The target is the CRISPR system Cms protein Csm2, from Pseudomonadota.

Target sequence: MAQPHQQGRSNPQRREEAPRQQADIGWRNSIRFASPDAELFNGIAKEAAQGVARSDAYRNKPTQLRRFYDELLLWETRVSQQPLEAQAAKFAECLPFIRMLNAKAAYADGRKLVDRTFVDLMQHTLSEVTNPQTLTTCKYFWEAFMGFYKQERQD

Starting minibinder sequence: SEEELDEEMKAYLEKISEDIRGFAKLLVEKYGKLLTAEEIKKILVENGIITKELAESDNPADRRFLRYLIKMLQKFVKEFYEEANQ

Co-folded model of the target and the binder:
């Protein structure tokens, strides 16, 4: 239940698909966990944090987003603490629970605690998680994200 | 309005239907039977998918969300159960 907006500048409105949820989706293409970009935990995470922080003035409070990160961390830890040769099996066991974070995000959006930008980012990043390594990368991405997010939202 | 929020909520749950379907597959593999709404709700609380507060909420929006989620899970559990028994 953890309780919290993505590109183009052609013009904010109504061109083709404005509001800029499309712009937020644009930076999602750079978020990949199988072959991470050198900036994944820096510029890319920072841009994502800025997008979510600016997508809604009231939703996406840091404490709400932190609950999602804390749960992802718990799942990552359960997998990574296994001996290396057991991690794939443990990951497969955990994956349905990890994916259900999307249901928690949907609930939080329905209660106006987070917004569609956050939910779409969560959905995208979880879709990049396909094995223990990408799960760990996902955790590091969100850790960097939360670091930058605190700079963007102090409430 | 509540009607717009209900449609938005349904659309979000449908967008993540594959995740919900994956969890339903786990439920069939683990329990080997059809599950009642109350059984699914208990499982969701036990596994941290929903909080106890949400499961016991009198808020109409919470009740609609939970009803839809449980209905989706029941539907997928039934589908997997029937596939496994054919």
């Amino acid at each position: 239940m953890a309780q919290p907006h993505q590109q183009g500048r052609s013009n904010p409105q109504r061109r083709e698909e404005a509001p800029r949820q499309q712009a937020d989706i644009g930076w999602r293409n750079s978020i990949r966990f199988a072959s991470p970009d050198a900036e994944l935990f820096n510029g890319i995470a920072k841009e994502a944090a800025q997008g979510v922080a600016r997508s809604d003035a009231y939703r996406n409070k840091p404490t709400q987003l932190r609950r999602f990160y804390d749960e992802l961390l718990l799942w990552e830890t359960r997998v990574s603490q296994q001996p290396l040769e057991a991690q794939a099996a443990k990951f497969a066991e955990c994956l349905p629970f990890i994916r259900m974070l999307n249901a928690k995000a949907a609930y939080a959006d329905g209660r106006k605690l987070v917004d569609r930008t956050f939910v779409d980012l969560m959905q995208h990043t979880l879709s990049e998680v396909t094995n223990p390594q990408t799960l760990t990368t996902c955790k590091y991405f969100w850790e960097a994200f939360m670091g930058f997010y605190k700079q963007e939202r102090q409430d | 309005s509540e009607e717009e929020l209900d449609e938005e909520m349904k659309a979000y749950l449908e967008k993540i239907s594959e995740d919900i379907r994956g969890f339903a597959k786990l439920l069939v593999e683990k329990y080997g039977k059809l599950l009642t709404a109350e059984e699914i709700k208990k499982i969701l609380v036990e596994n941290g998918i929903i909080t106890k507060e949400l499961a016991e909420s009198d808020n109409p929006a919470d009740r609609r969300f939970l009803r839809y989620l449980i209905k989706m899970l029941q539907k997928f559990v039934k589908e997997f159960y029937e596939e496994a028994n054919q």

All structures and outcomes here are computed, not measured, and may not reflect real binding.

## Step 1: Ile20Tyr

Consider Ile20Tyr, in the binder's first helix. Relative to the starting design, our first incumbent, predicted affinity is sharply lowered. Ile20 only grazes the target's Met100, and with tyrosine the binder has no reliable placement. The larger ring may not fit this close to the target, so Ile20 stays.

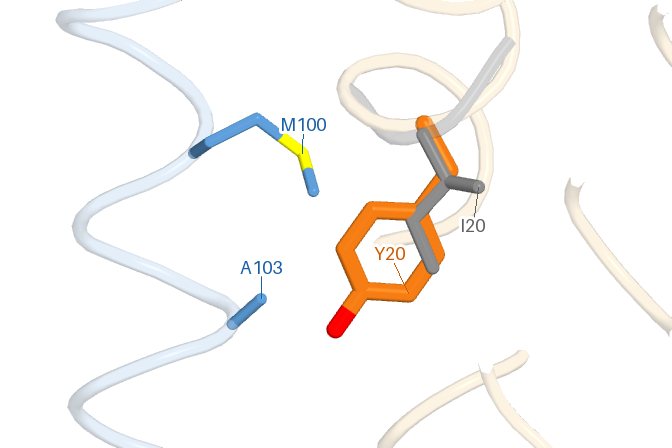
Ile20Tyr superimposed on the incumbent's pose, with the old side chain gray, the new one orange, and target residues Met100 and Ala103 blue. In every panel, a dashed line is a polar contact in that particular model; only those that persist from model to model count as bonds in the text.

## Step 2: Phe80Leu

Carrying Phe80Leu in helix 4, the binder improves in predicted binding and becomes the incumbent. Neither side chain makes steady contact with the target, so the contacts do not explain the gain.

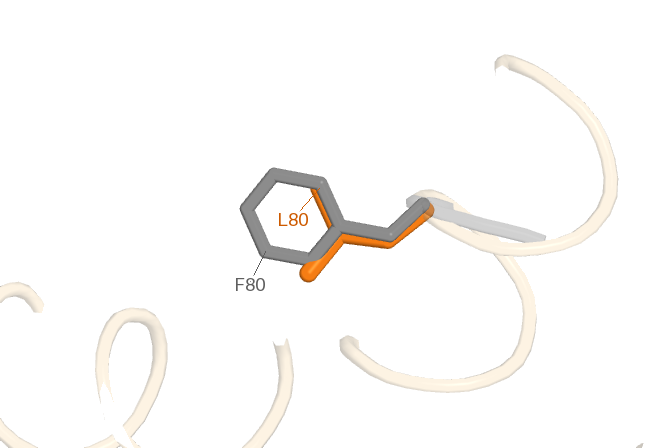
Phe80Leu, with no target residue near enough to draw.

## Step 3: Asp62Pro

For Asp62Pro, in helix 4, the affinity forecast is a steep decline from the incumbent. Asp62 lies against the target's Tyr107, hydrogen-bonds to it, and forms a salt bridge with the target's Arg111. The variant cannot be placed with confidence. Proline lacks the carboxylate behind those polar contacts and also constrains the backbone, and either could matter. Asp62 stays.

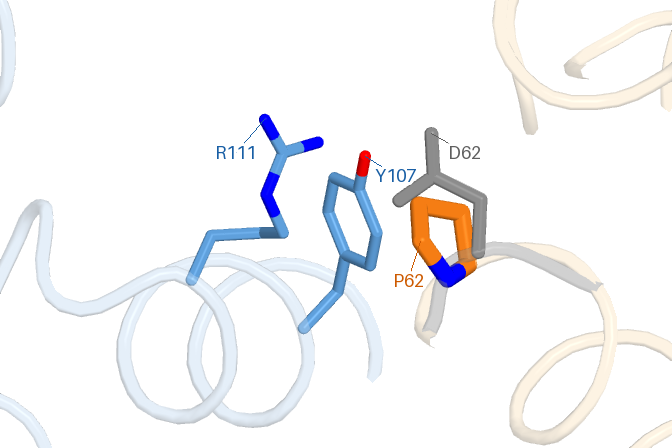
Asp62Pro superimposed on the incumbent's pose, beside target Tyr107 and Arg111.

## Step 4: Lys15Asn and Ser17Ala

Evaluated together, Lys15Asn and Ser17Ala in helix 1 badly hurt predicted binding, and both are dropped. Lys15 forms a salt bridge with target Asp120 and both touches and hydrogen-bonds to target Gln123, while Ser17 has no steady partner. The variant yields no trustworthy complex, and the effects of the two changes cannot be separated.

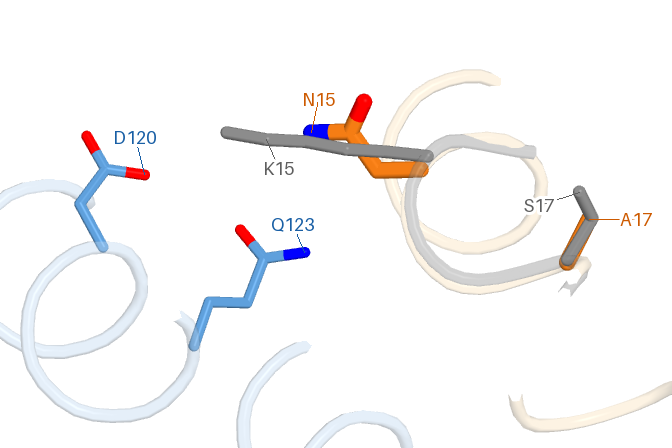
Lys15Asn and Ser17Ala superimposed on the incumbent's pose, with target Asp120 and Gln123.

## Step 5: Leu54Met and Asn59Asp

Consider Leu54Met in helix 3 with Asn59Asp in the following loop. Predicted affinity is greatly raised, and both enter the incumbent. Methionine rests against target Tyr107, as leucine did. Where Asn59 only brushed target Arg111, the negatively charged Asp59 forms a salt bridge, and the binder's Phe65 also gains contact with target Ala106. The new charge pair is a plausible cause, but neither change is tested alone.

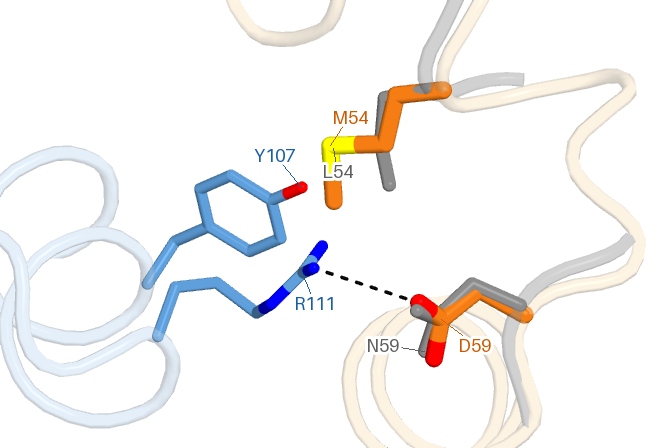
Leu54Met and Asn59Asp, with target Tyr107 and Arg111.

## Step 6: Tyr12Arg

Carrying Tyr12Arg in helix 1, the binder is predicted to bind better than the incumbent and replaces it. Tyr12 lay against target Arg116 and Val119. Arginine instead lies along target Ala106 and Asp109, forming a salt bridge with the latter, so a long, positive side chain probably suits this acidic spot.

Elsewhere on the binder, Lys15 gains a backbone hydrogen bond with target Gln123, Ala61 meets target Arg111, and Phe65 shifts from target Ala106 to Ala103. These adjustments may contribute too.

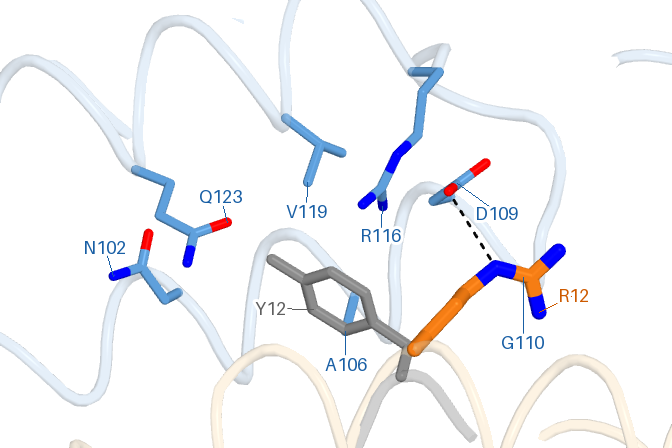
Tyr12Arg, with target residues including Ala106, Asp109, Arg116 and Val119.

## Step 7: Asp19Trp and Asp62Leu

For Asp19Trp in helix 1 with Asp62Leu in helix 4, the forecast is a large drop in affinity, and the incumbent stands. Asp19 sits against target Arg99 in a salt bridge and hydrogen-bonds to target Asn102, while Asp62 engages target Tyr107 and Arg111. No dependable binding arrangement emerges for the variant. Both changes put a hydrophobic group where an acid faced an arginine, so either could be responsible.

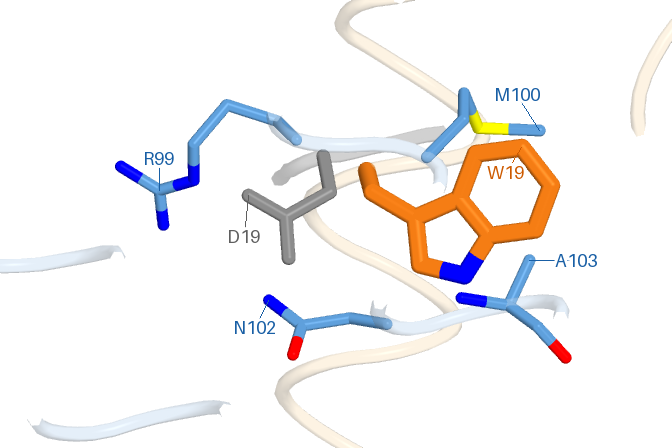
Asp19Trp superimposed on the incumbent's pose, with target Arg99, Met100, Asn102 and Ala103.

## Step 8: Ile49Ser

The loop change Ile49Ser hurts modelled binding and is not kept. Isoleucine nestles against target Met100, whereas the small, polar serine only skims target Phe97, Met100 and Lys104. The binder's Asp59 and Ala61 also lose their hold on target Arg111, and its Phe65 slips from target Ala103 back to Ala106. Hydrophobic bulk here may help seat a wider stretch of the binder.

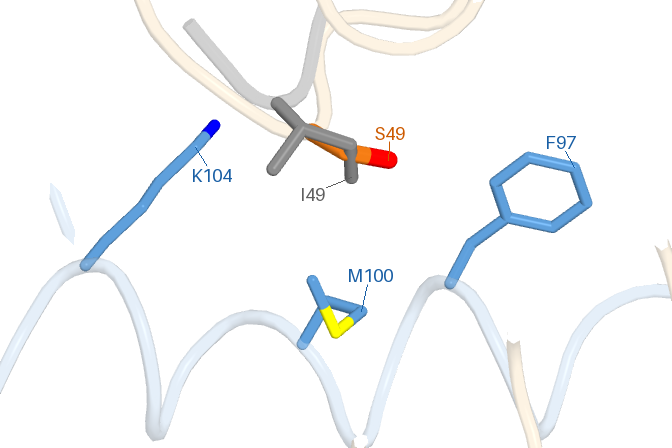
Ile49Ser, with target Phe97, Met100 and Lys104.

## Step 9: Leu26Ile

Consider Leu26Ile, in helix 1. Predicted affinity is about level with the incumbent's, so Leu26 stays. Leucine touches target Phe97, while isoleucine touches target Pro96, which the binder's Phe23 no longer reaches. This looks like an even trade among hydrophobic contacts.

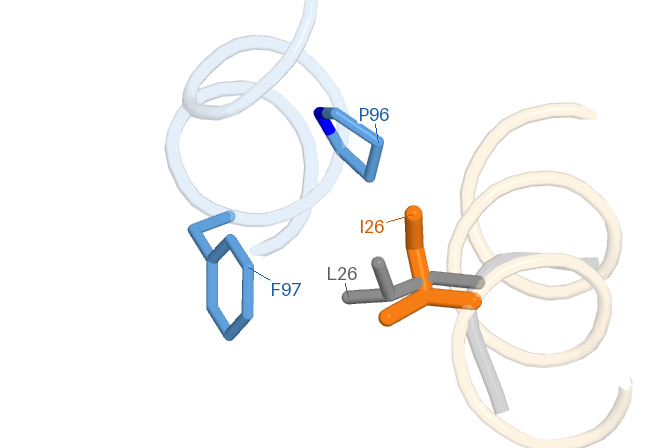
Leu26Ile, with target Pro96 and Phe97.

## Step 10: Lys15Leu

Carrying Lys15Leu, the binder is essentially unchanged in predicted binding, and the incumbent remains. By now Lys15 has no salt bridge to target Asp120 and sits near the like-charged target Arg116. Leucine removes that pairing of positive charges and keeps the backbone hydrogen bond with target Gln123. The lysine's charge therefore seems dispensable in this design.

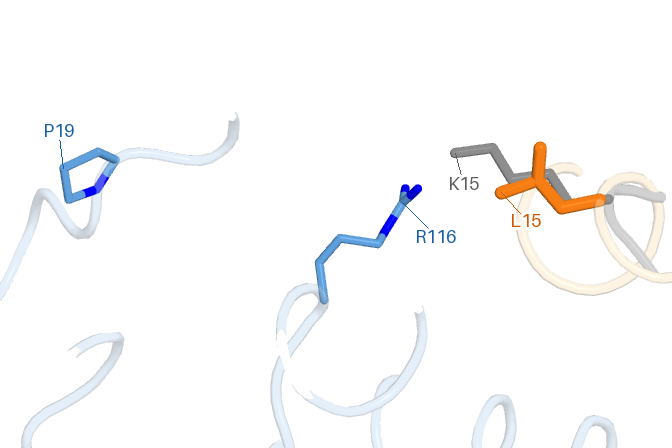
Lys15Leu, with target Pro19 and Arg116.

## Step 11: Asp62Ile

For Asp62Ile, the expected affinity falls far below the incumbent's, and the change is discarded. Isoleucine still leans on target Tyr107, but loses the hydrogen bond to it and the salt bridge to target Arg111. Together with the proline and leucine variants, this suggests that position 62 needs its carboxylate and that filling the space is not enough.

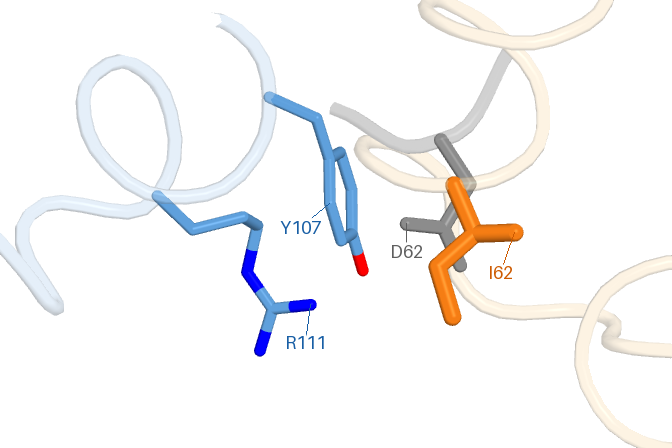
Asp62Ile, with target Tyr107 and Arg111.

## Step 12: Phe23Asn

Evaluated alone, Phe23Asn in helix 1 severely hurts predicted binding, so Phe23 stays. Its ring covers the target's Pro96, Phe97 and Met100, and with asparagine the binder's position becomes uncertain. A short, polar amide is probably a poor match for this hydrophobic patch.

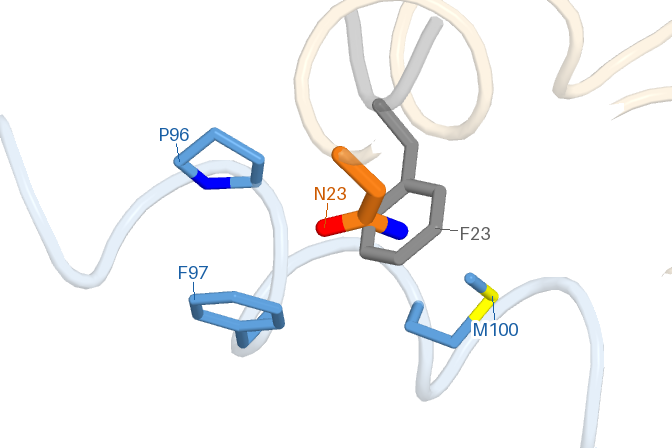
Phe23Asn, with target Pro96, Phe97 and Met100.

## Step 13: Asn47His

Consider Asn47His, in helix 2. Computed affinity is neither clearly raised nor lowered, and the incumbent keeps Asn47. Both side chains rest on target Phe97, and the histidine ring apparently adds little to that contact.

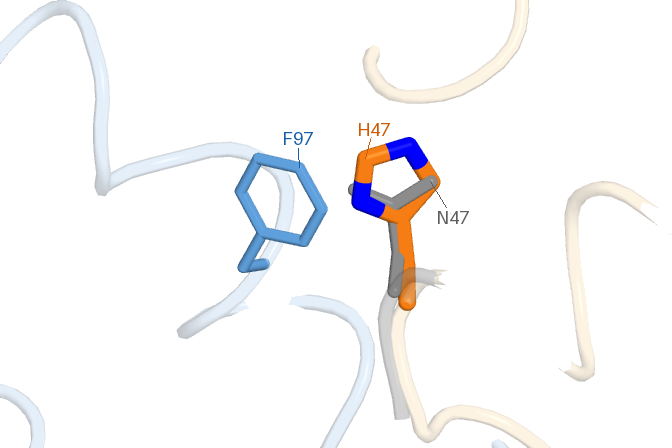
Asn47His, with target Phe97.

## Step 14: Leu13Ala and Phe23Tyr

Carrying Leu13Ala and Phe23Tyr in helix 1, the binder is strongly impaired in predicted binding, and neither is kept. Leu13 makes only glancing contact with target Ala106, while Phe23 spans target Pro96, Phe97 and Met100. The variant has no convincing placement. Alanine removes bulk and tyrosine adds a hydroxyl, but this step alone cannot tell us which matters.

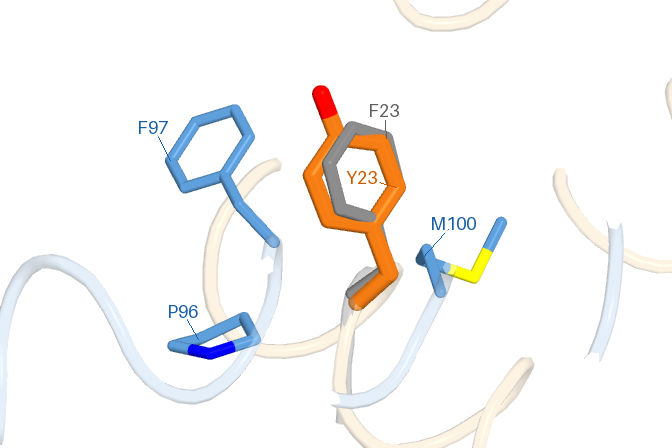
Phe23Tyr superimposed on the incumbent's pose, with target Pro96, Phe97 and Met100.

## Step 15: Phe23Tyr and Met54Val

For Phe23Tyr with Met54Val, the affinity forecast shows little departure from the incumbent, which stays. Tyrosine keeps contact with target Phe97 and Met100 but not Pro96. Valine still meets target Tyr107, and the binder's Ala61 loses touch with target Arg111.

Since tyrosine is tolerated here, Leu13Ala is the likelier cause of the previous drop, perhaps because Leu13 supports the binder's own fold. That remains an inference, as the accompanying changes differ.

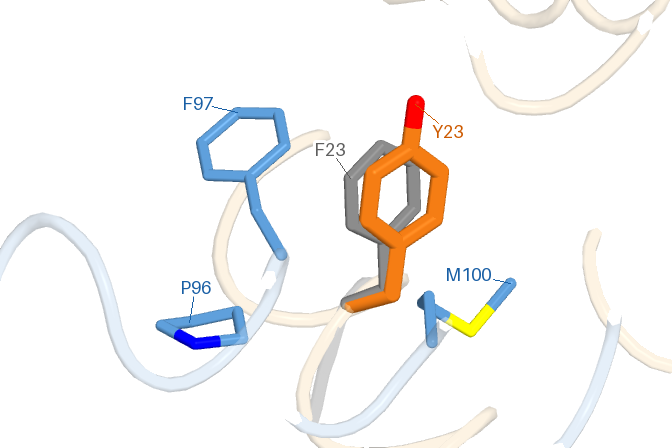
Phe23Tyr, with target Pro96, Phe97 and Met100.

## Step 16: Asp19Leu

Evaluated alone, Asp19Leu greatly hurts predicted binding and is set aside. Leucine is roughly aspartate's shape, but can supply neither the salt bridge to target Arg99 nor a side-chain hydrogen bond to target Asn102. No reliable complex is predicted, which points to a need for polar chemistry here.

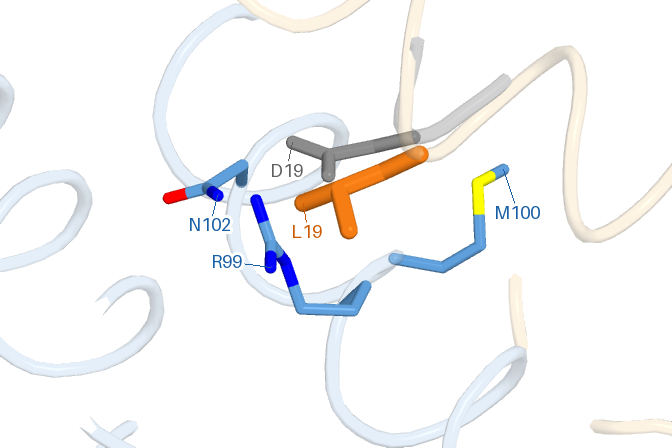
Asp19Leu superimposed on the incumbent's pose, with target Arg99, Met100 and Asn102.

## Step 17: Arg12Phe and Asp19Glu

Consider Arg12Phe with Asp19Glu. Predicted affinity is sharply lowered, and the incumbent holds. Phenylalanine cannot reproduce the salt bridge from Arg12 to target Asp109. Glutamate keeps the charge of Asp19, but its extra length may misalign it with target Arg99 and Asn102. The variant's placement is uncertain, and neither change can be singled out.

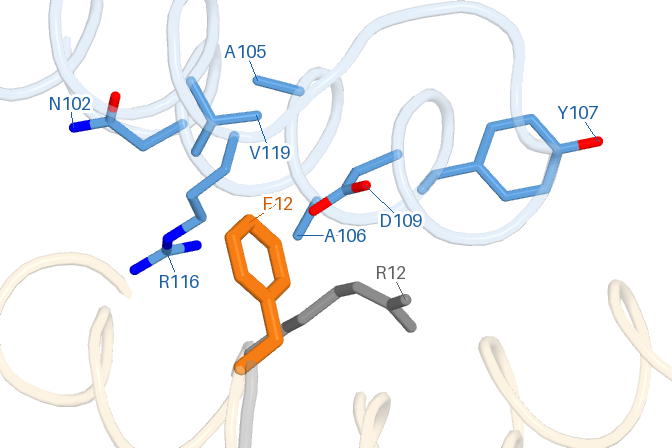
Arg12Phe superimposed on the incumbent's pose, with target residues including Ala106, Asp109 and Arg116.

## What the target wants

The best design overall carries Tyr12Arg, Leu54Met, Asn59Asp and Phe80Leu, and is predicted to bind far better than the start.

Final sequence: SEEELDEEMKARLEKISEDIRGFAKLLVEKYGKLLTAEEIKKILVENGIITKEMAESDDPADRRFLRYLIKMLQKFVKELYEEANQ

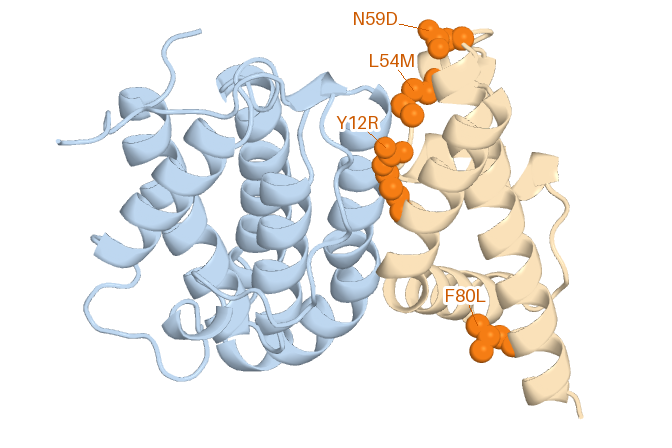
The whole final complex, with the target pale blue, the binder pale orange, and side chains that differ from the start as orange spheres.

The predictions favor matched charges along the target's helical face. On the binder, that means aspartate at 19 for target Arg99 and Asn102, aspartate at 62 for target Tyr107 and Arg111, and arginine at 12 for target Asp109. Aspartate at 59 probably helps at target Arg111, though it is only introduced alongside Met54.

They also favor hydrophobic cover for target Pro96, Phe97 and Met100, supplied by an aromatic ring at binder position 23, isoleucine at 49, and leucine or isoleucine at 26. The binder's Met54 and Phe65 lie against target Tyr107, and its Ile16 against target Asn102 and Ala103, though positions 16 and 65 are never varied. Away from the interface, leucine is preferred to phenylalanine at 80.

Leucine at binder position 15 and histidine at 47 make little predicted difference. The predictions argue against hydrophobic replacements for Asp19 or Asp62, small polar residues at 23 or 49, tyrosine at 20 and, less certainly, trimming Leu13 to alanine.